# Antibody variants against an (S)-ureidoglycine aminohydrolase cupin protein

The target is an (S)-ureidoglycine aminohydrolase cupin domain-containing protein from Pseudomonadota.

Target sequence: MSARYVKPLSTDGVLAGVAGGTPQEILLSGSGSTVTWPFLSAANGSVSCGIWESAPFSKFKTHPDEMEFCYVIEGTVKLTDKAGNCSTFQAGDAFIVEPGFDGIWESVTAVRKYFVIAKCEPAA

Starting antibody Fv, with heavy (HC) and light (LC) chains each numbered sequentially: VH: QVQLVQSGAEVKKPGSSVKVSCKASGYNFTYAVTHWVRQAPGQGLEWIGYIFILLGRLEYNQKFKDKATITADESTNTAYMELSSLRSEDTAVYYCARFGERSDYWGQGTLVTVSS VL: DIQMTQSPSTLSASVGDRVTITCSASSSVKDLHWYQQKPGKAPKLLIYTVFFLGSGVPARFSGSGSGTEFTLTISSLQPDDFATYYCHQNGDKPSTFGQGTKVEVK

The predicted pose of the binder on its target:
Amino acid sequence: MSARYVKPLSTDGVLAGVAGGTPQEILLSGSGSTVTWPFLSAANGSVSCGIWESAPFSKFKTHPDEMEFCYVIEGTVKLTDKAGNCSTFQAGDAFIVEPGFDGIWESVTAVRKYFVIAKCEPAA
Amino acid sequence: QVQLVQSGAEVKKPGSSVKVSCKASGYNFTYAVTHWVRQAPGQGLEWIGYIFILLGRLEYNQKFKDKATITADESTNTAYMELSSLRSEDTAVYYCARFGERSDYWGQGTLVTVSS
Amino acid sequence: DIQMTQSPSTLSASVGDRVTITCSASSSVKDLHWYQQKPGKAPKLLIYTVFFLGSGVPARFSGSGSGTEFTLTISSLQPDDFATYYCHQNGDKPSTFGQGTKVEVK
């Protein structure tokens, strides 16, 4: 029997990912089309992880009760908070979006990332 | 702690109007989108429309554009939906909702009964 | 409009049964969700983006599918799972729900 407790995060040998989209009401630019490879959904839906891709696009991003870890595999991401502070990340960079973030996600280029999203208490 | 609290049940006569409120807390109301959905007795869910205050976006399902008027008051974190020219087929539970990626938040529902 | 058709409309089942509900879309759907609703309550998100469990949702629920055909599976039905289930898309205007599938006690 195969080992069941260690999973590589890789699209090698995996079928095409799951096409997704961006809710129409939060889409700012671009098509908002995405592809997701789901690798884990655990803790009764409190934790999810996988690989995600998008074409260039932008959307509003709000996280009242979750955190997101991102590692950029390819492309450039810009995050702008509600105060107008911009942060830009490129391939090889990692970042965390904390609970309470309200702002803009921009895939400046096509982007591929590892992600982990976990349910948290809302920011005070 | 994200919460949507709606106004209470209403009984209305045909031809009148009703305004349902939806007070939000636990998140930034201006940066979030509030949707309205209805459910007639014994029926499924129907999307009515949404309001997005930050961008001034307001969208309606074509079926409801002459029936429903969606507004919001940013100072009280409250969304409103007004139904006009009520008829018996407008009898339904009306929900406000914030659709998230991992968690949706729904109001408790407001029953609007239209009868003579 | 993308029309969402669920099958079956009503399903009688017993605790412990494997339950499968399908959702067929009139055109390709990019982002499909599943909801559970109990009488007198608001809908609750079960599955988002075809596969991922919503908050507080136990692992006996799972989703699959792509394009126009999607499936919700309950691996071993529990008493708490007798409810009505809806599929939902919000990628294209207007946002649309399936007509619902009622899972009731056999």
């Amino acid at each position: 029997m195969s080992a069941r407790y260690v999973k590589p995060l890789s699209t090698d040998g995996v079928l095409a990912g799951v096409a997704g989209g961006t809710p129409q009401e939060i889409l700012l630019s671009g098509s908002g089309s995405t592809v997701t490879w789901p690798f884990l959904s655990a803790a009764n839906g409190s934790v999810s992880c996988g690989i995600w891709e998008s074409a260039p696009f932008s959307k509003f991003k709000t996280h009242p009760d979750e955190m997101e870890f991102c590692y950029v595999i390819e492309g450039t991401v810009k995050l702008t908070d509600k105060a107008g502070n911009c942060s830009t990340f490129q391939a090889g960079d990692a970042f965390i979006v904390e609970p309470g973030f309200d702002g803009i996600w921009e895939s400046v280029t096509a982007v591929r990332k590892y992600f982990v999203i976990a349910k948290c208490e809302p920011a005070a | 702690q994200v919460q949507l609290v709606q106004s209470g049940a209403e009984v209305k006569k045909p031809g009148s109007s009703v305004k349902v409120s939806c007070k939000a807390s636990g998140y930034n109301f201006t940066y979030a989108v509030t949707h309205w959905v209805r459910q007639a007795p014994g029926q499924g869910l129907e999307w009515i429309g949404y309001i997005f205050i930050l961008l001034g976006r307001l969208e309606y399902n074509q079926k409801f554009k002459d029936k429903a008027t969606i507004t919001a008051d940013e100072s009280t974190n409250t969304a409103y939906m007004e139904l006009s020219s009520l008829r018996s087929e407008d009898t339904a539970v009306y929900y406000c909702a914030r659709f998230g990626e991992r968690s949706d938040y729904w109001g408790q529902g407001t029953l609007v009964t239209v009868s003579s | 409009d993308i029309q969402m058709t669920q099958s079956p409309s009503t399903l009688s089942a017993s605790v412990g049964d494997r339950v499968t509900i399908t959702c067929s879309a009139s055109s390709s759907v990019k982002d499909l969700h599943w909801y559970q609703q109990k009488p007198g309550k608001a809908p609750k998100l079960l599955i988002y983006t075809v596969f991922f469990l919503g908050s507080g949702v136990p692992a006996r629920f799972s989703g699959s599918g792509s394009g126009t055909e999607f499936t919700l599976t309950i691996s071993s039905l529990q008493p708490d799972d007798f409810a009505t289930y809806y599929c939902h898309q919000n990628g294209d205007k207007p946002s649309t729900f399936g007509q619902g599938t009622k899972v009731e006690v056999k």

Every structure and binding outcome here comes from computation, and none from experiment.

## 1. S to D at HC position 103

With this swap, the Fv is predicted to bind about as well as the starting design, which remains the reference, our best design so far. In CDR-H3, HC S103 only grazes target K119. Aspartate forms a salt bridge with that lysine but also sits near target D65 and E66, so attraction and repulsion may cancel.

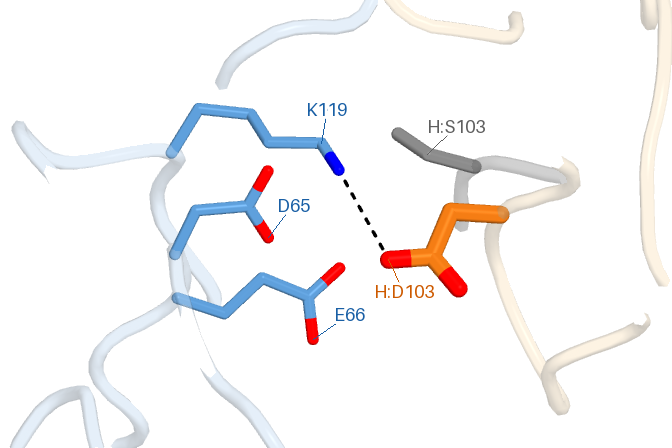
S to D at HC position 103, with the old side chain gray, the new one orange, and target D65, E66 and K119 blue. In every panel, a dashed line is a polar contact in that particular model; the text follows the consensus of the predictions, so the two can differ.

## 2. F to L at LC position 52

Built from the reference, this mutant is modelled as neither stronger nor weaker, and we set it aside. In CDR-L2, LC F52 rests against target T36, P38, S48 and F115. The smaller leucine retains only T36 and P38. New contacts from LC D31 to target G20 and G21 may offset the loss.

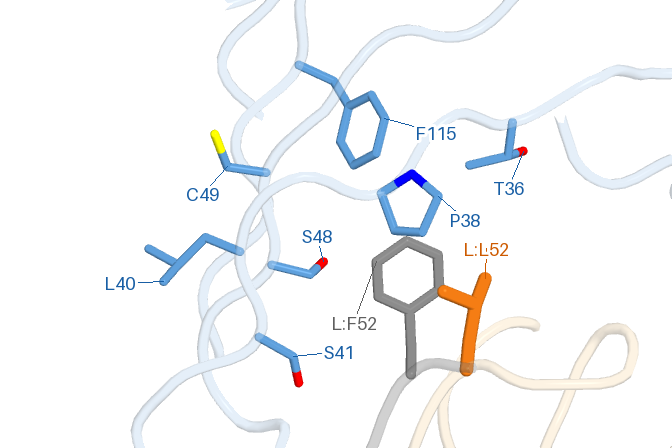
F to L at LC position 52, with target T36, P38, S48 and F115.

## 3. F to W at LC position 51

This swap seems to help predicted binding, and the mutant becomes the reference. LC F51, in CDR-L2, lies against target V18 and P38. Tryptophan gives up V18, keeps P38 and reaches L40 and S41, so its broader ring probably covers this largely nonpolar patch better. Elsewhere, HC F52 gains contact with target E25 and I26, and LC D31 with target G20.

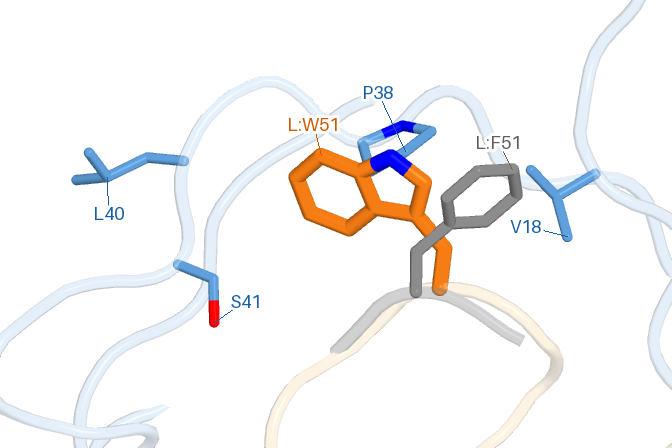
F to W at LC position 51, with target V18, P38, L40 and S41.

## 4. F to L at HC position 99

For this mutant, the computed interface is better, and we carry the swap forward. Neither side chain at this CDR-H3 position touches the target consistently. Elsewhere, HC L55 shifts from target F60 to L28, HC Y27 leaves target P64, and HC N28 loses its hydrogen bond to target D102. These contacts do not explain the gain; an effect on loop shape is possible.

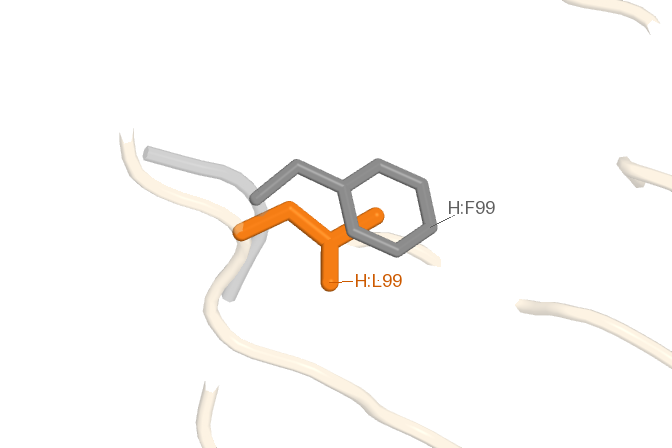
F to L at HC position 99, with no target residue near enough to draw.

## 5. R to W at HC position 57

Made from the reference, this mutant is predicted to be a far weaker binder and is dropped. HC R57, in CDR-H2, donates hydrogen bonds to the backbone of target E25 and L27. A rigid indole probably cannot replace arginine's flexible reach. The mutant cannot be placed reliably on the target, however, so its own contacts are unknown.

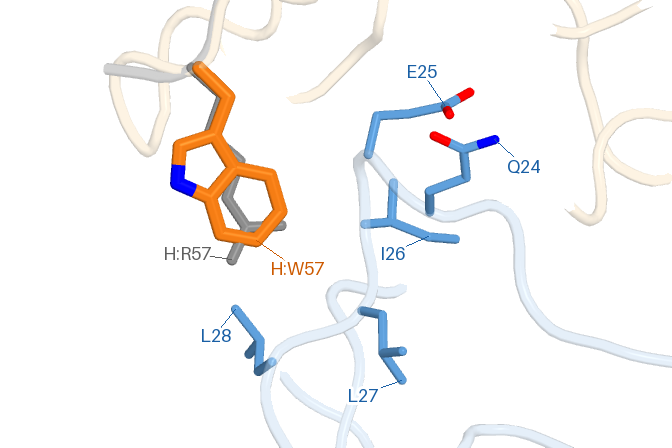
R to W at HC position 57, overlaid on the reference's pose, with target Q24 through L28.

## 6. Y to E at HC position 31

This swap appears to hurt modelled binding badly, so the reference stands. In CDR-H1, HC Y31 lies against target F60, K82 and D102. Glutamate forms a salt bridge with K82, but loses F60 and brings negative charge up against D102. Lost aromatic packing and added repulsion likely outweigh the bridge. LC D31 also lets go of target G20 and the G21 backbone.

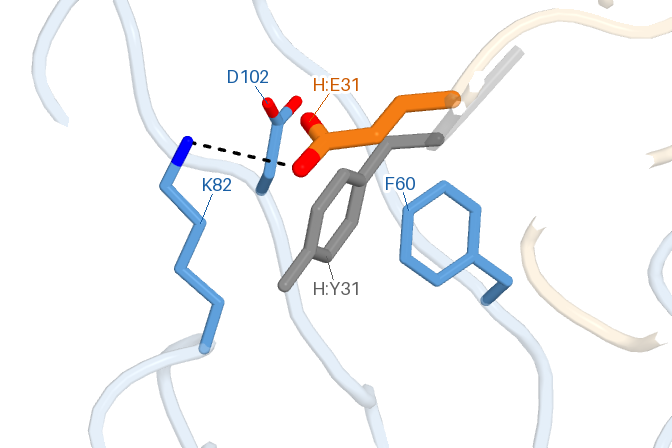
Y to E at HC position 31, with target F60, K82 and D102.

## 7. G to V at LC position 91

With valine here, the Fv is predicted to bind better, making it the new reference. LC G91, in CDR-L3, hardly reaches target Q24. Valine settles against target G21 and T22, and its backbone hydrogen-bonds to that of Q24. A branched side chain may both fill space and steady the loop. The gain comes despite lost packing of HC E101 with target P23 and LC K93 with target Q24.

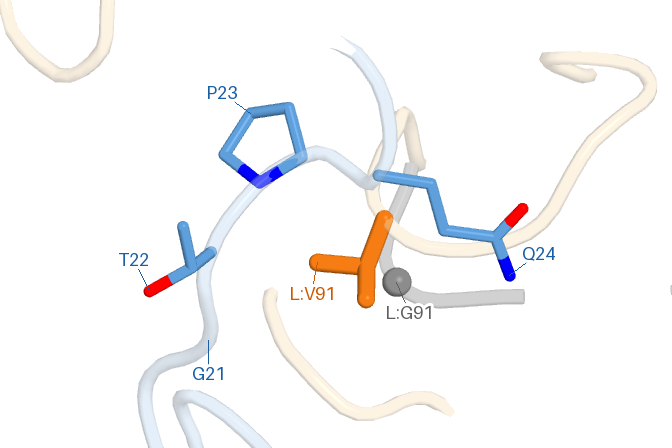
G to V at LC position 91, with target G21, T22, P23 and Q24.

## 8. K to W at LC position 30

Compared with the reference, this mutant is expected to bind far more weakly, and we discard it. In CDR-L1, LC K30 only skims target A19, G20 and G21. Tryptophan presses against target G20 through P23, and some packing appears elsewhere, including HC E101 on target P23.

Meanwhile, HC E101 loses its packing with target K59, and LC D31 loses target G20 and its hydrogen bond to G21. The bulky ring may disturb its neighbours, so added contact need not mean a better fit.

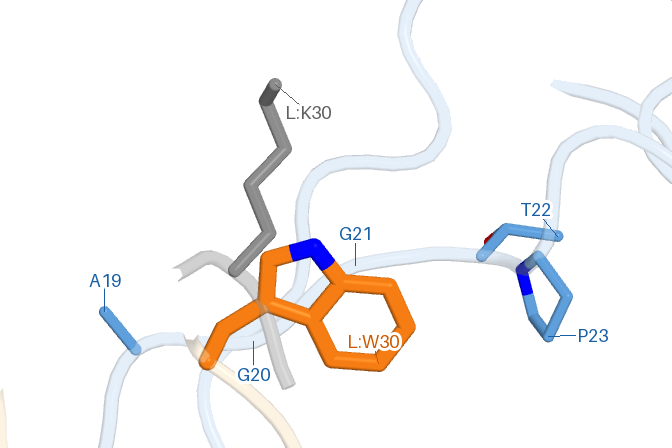
K to W at LC position 30, with target A19 through P23.

## 9. E to H at HC position 101

This swap seems to hurt predicted binding and is not kept. HC E101, in CDR-H3, lies against target I26 and K59 and forms a salt bridge with the lysine. Histidine instead hydrogen-bonds to the backbone of target G21, while LC D31 loses its hold there. Losing the charge pair is the likely cost.

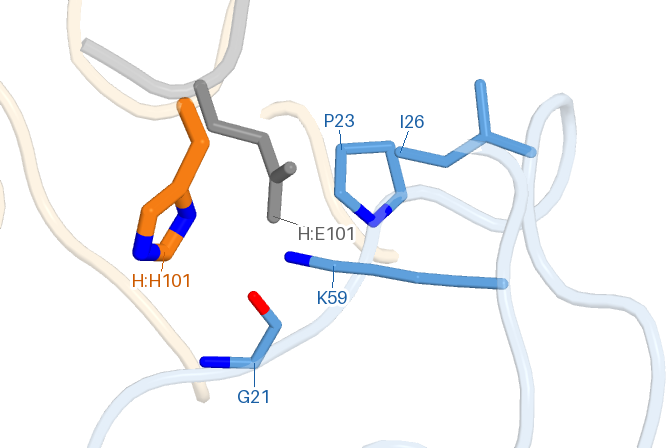
E to H at HC position 101, with target G21, P23, I26 and K59.

## 10. L to R at LC position 53

For this mutant, computed binding is essentially unchanged, and leucine stays. In CDR-L2, LC L53 touches target S41 and hydrogen-bonds to it through its own backbone. Arginine also touches S41 and bonds to that residue's backbone. Preserving the link may matter more than side-chain character.

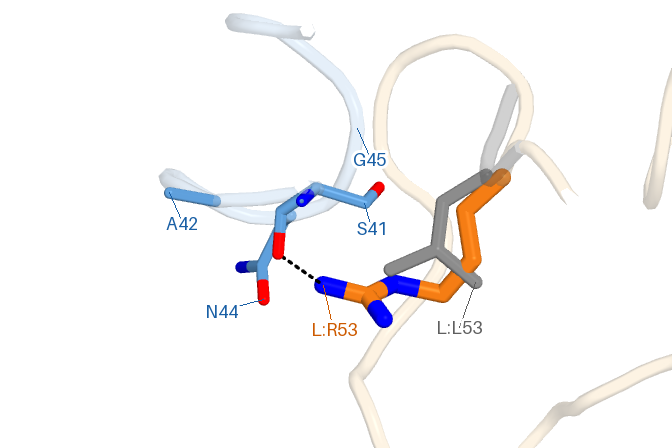
L to R at LC position 53, with target S41, A42, N44 and G45.

## 11. R to K at HC position 57

This mutant is predicted to be neither stronger nor weaker than the reference, which keeps arginine. HC R57 now hydrogen-bonds to the backbone of target Q24, E25 and L27 and rests against E25. Lysine retains only the interactions with E25. Set beside the tryptophan result, this suggests that a flexible, positively charged donor is enough.

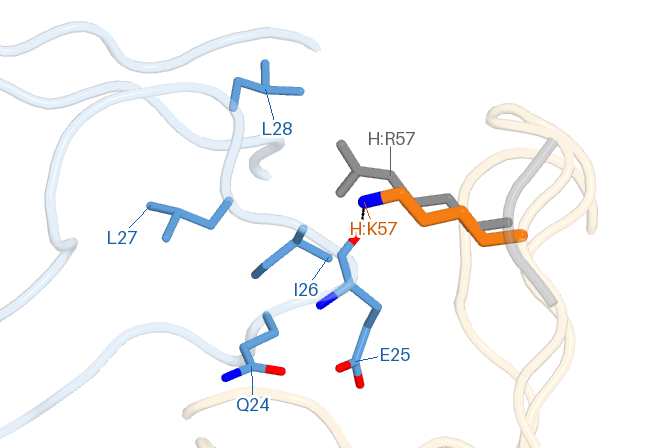
R to K at HC position 57, with target Q24 through L28.

## 12. N to H at LC position 90

This swap seems to do nothing for modelled binding, so we leave it out. In CDR-L3, LC N90 hydrogen-bonds to target E25, whereas histidine leans on target P23. LC D31 also loses packing with target G21. The exchange appears roughly even.

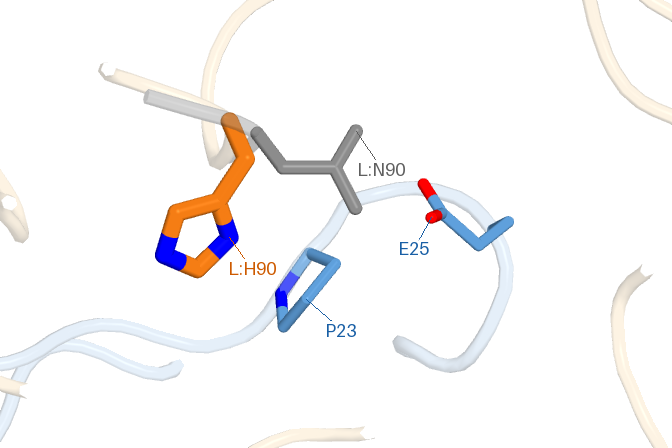
N to H at LC position 90, with target P23 and E25.

## 13. N to Q at HC position 28

With glutamine here, the Fv is expected to bind much as before, and the reference holds. Both amides at this CDR-H1 position merely brush target K82 and D102, so extra length apparently adds little. LC D31 again loses packing with target G21, at no evident cost.

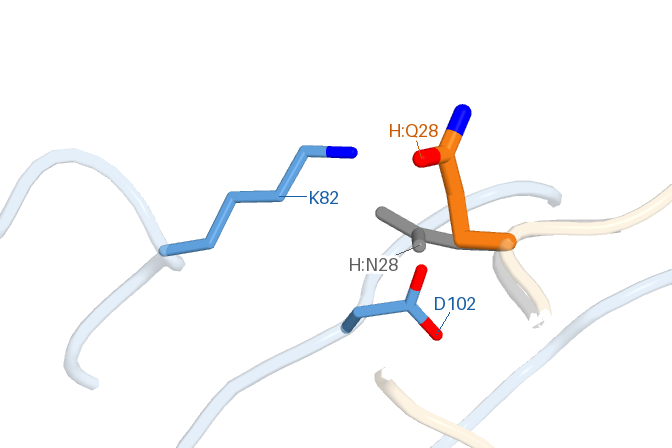
N to Q at HC position 28, with target K82 and D102.

## 14. T to S at LC position 49

Derived from the reference, this mutant roughly matches it in predicted strength and is not adopted. LC T49, in CDR-L2, makes glancing contact with target V18, A19 and G20, and serine only with V18. LC D31 loses its contacts with target G21. Threonine's methyl group seems dispensable.

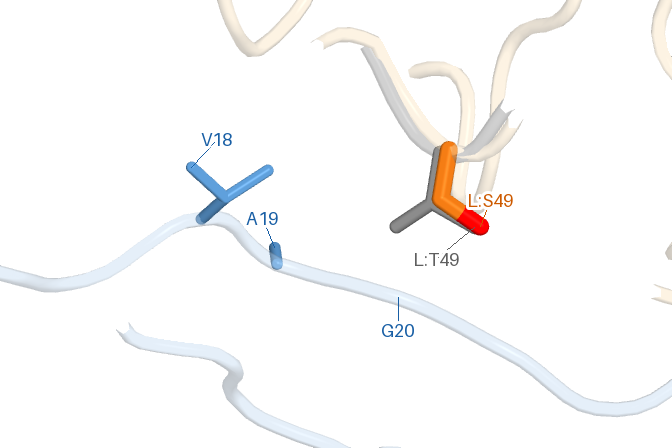
T to S at LC position 49, with target V18, A19 and G20.

## 15. N to D at HC position 28

This swap appears to make no difference to computed binding, and asparagine stays. Where HC N28 made only faint contact, aspartate forms a salt bridge with target K82 but also approaches the negative charge of target D102. As at HC position 103, repulsion may cancel the benefit.

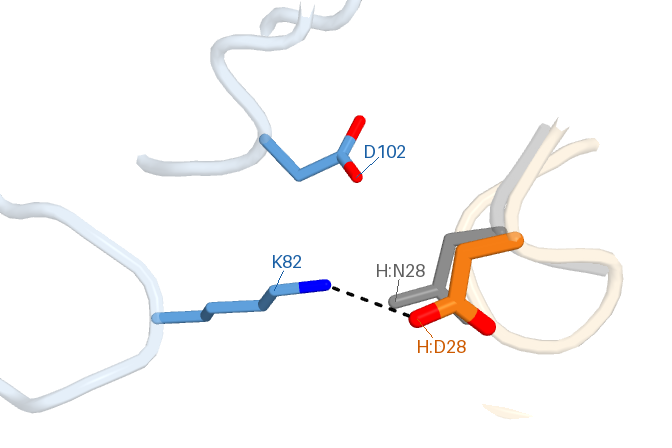
N to D at HC position 28, with target K82 and D102.

## 16. I to P at HC position 53

For this mutant, predicted binding is about the same, and the reference is unchanged. Neither residue at this CDR-H2 position makes lasting contact with the target. The loop apparently tolerates proline's restricted backbone.

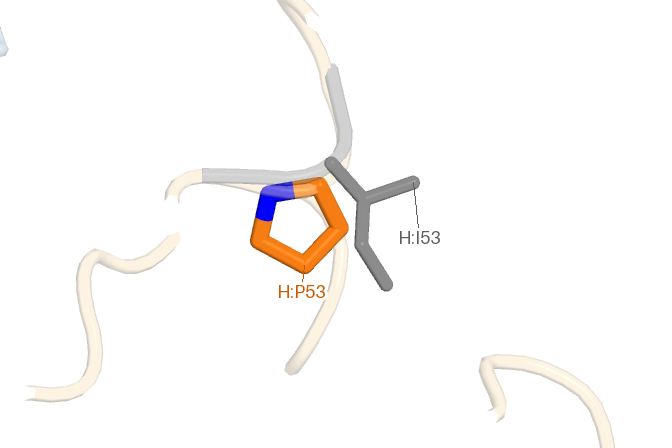
I to P at HC position 53, with no target residue near enough to draw.

## The overall best design

The best design is mutant 7, which combines F to W at LC position 51, F to L at HC position 99 and G to V at LC position 91. It is predicted to bind far better than the start, and its interface is modelled with confidence.

Final sequence: VH: QVQLVQSGAEVKKPGSSVKVSCKASGYNFTYAVTHWVRQAPGQGLEWIGYIFILLGRLEYNQKFKDKATITADESTNTAYMELSSLRSEDTAVYYCARLGERSDYWGQGTLVTVSS VL: DIQMTQSPSTLSASVGDRVTITCSASSSVKDLHWYQQKPGKAPKLLIYTVWFLGSGVPARFSGSGSGTEFTLTISSLQPDDFATYYCHQNVDKPSTFGQGTKVEVK

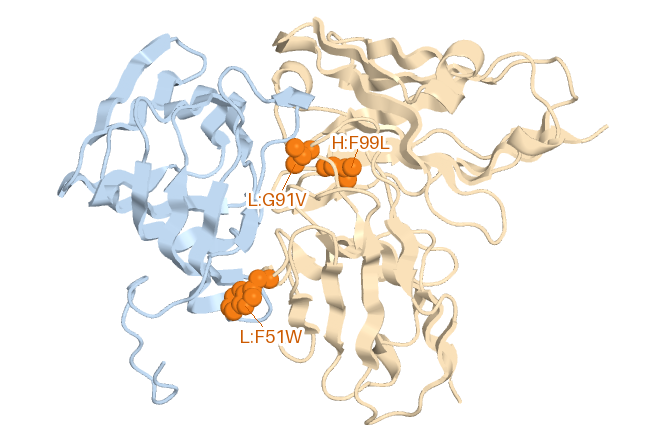
The whole final complex, with the target pale blue, the binder pale orange and the side chains that differ from the start as orange spheres.

## What this target wants from a binder

On the heavy chain, the predictions favor an aromatic ring at HC position 31 against target F60, a flexible positive donor at HC position 57 for the backbone around target E25, and an acid at HC position 101 to pair with target K59. Leucine is preferred to phenylalanine at HC position 99, for reasons the contacts leave open.

On the light chain, they favor a broad aromatic at LC position 51 over target P38, L40 and S41, and a compact, branched side chain at LC position 91 beside target G21 and T22. LC position 52 accepts either phenylalanine or leucine. The modelled interface also includes HC H35 with target E25, HC R102 with target E66 and HC Y105 with target D65, though no swap tests them.

The predictions argue against tryptophan at HC position 57 or LC position 30, glutamate at HC position 31 and histidine at HC position 101. They also give no reward for adding an acid beside target K82 or K119, where the target's own acids lie close by.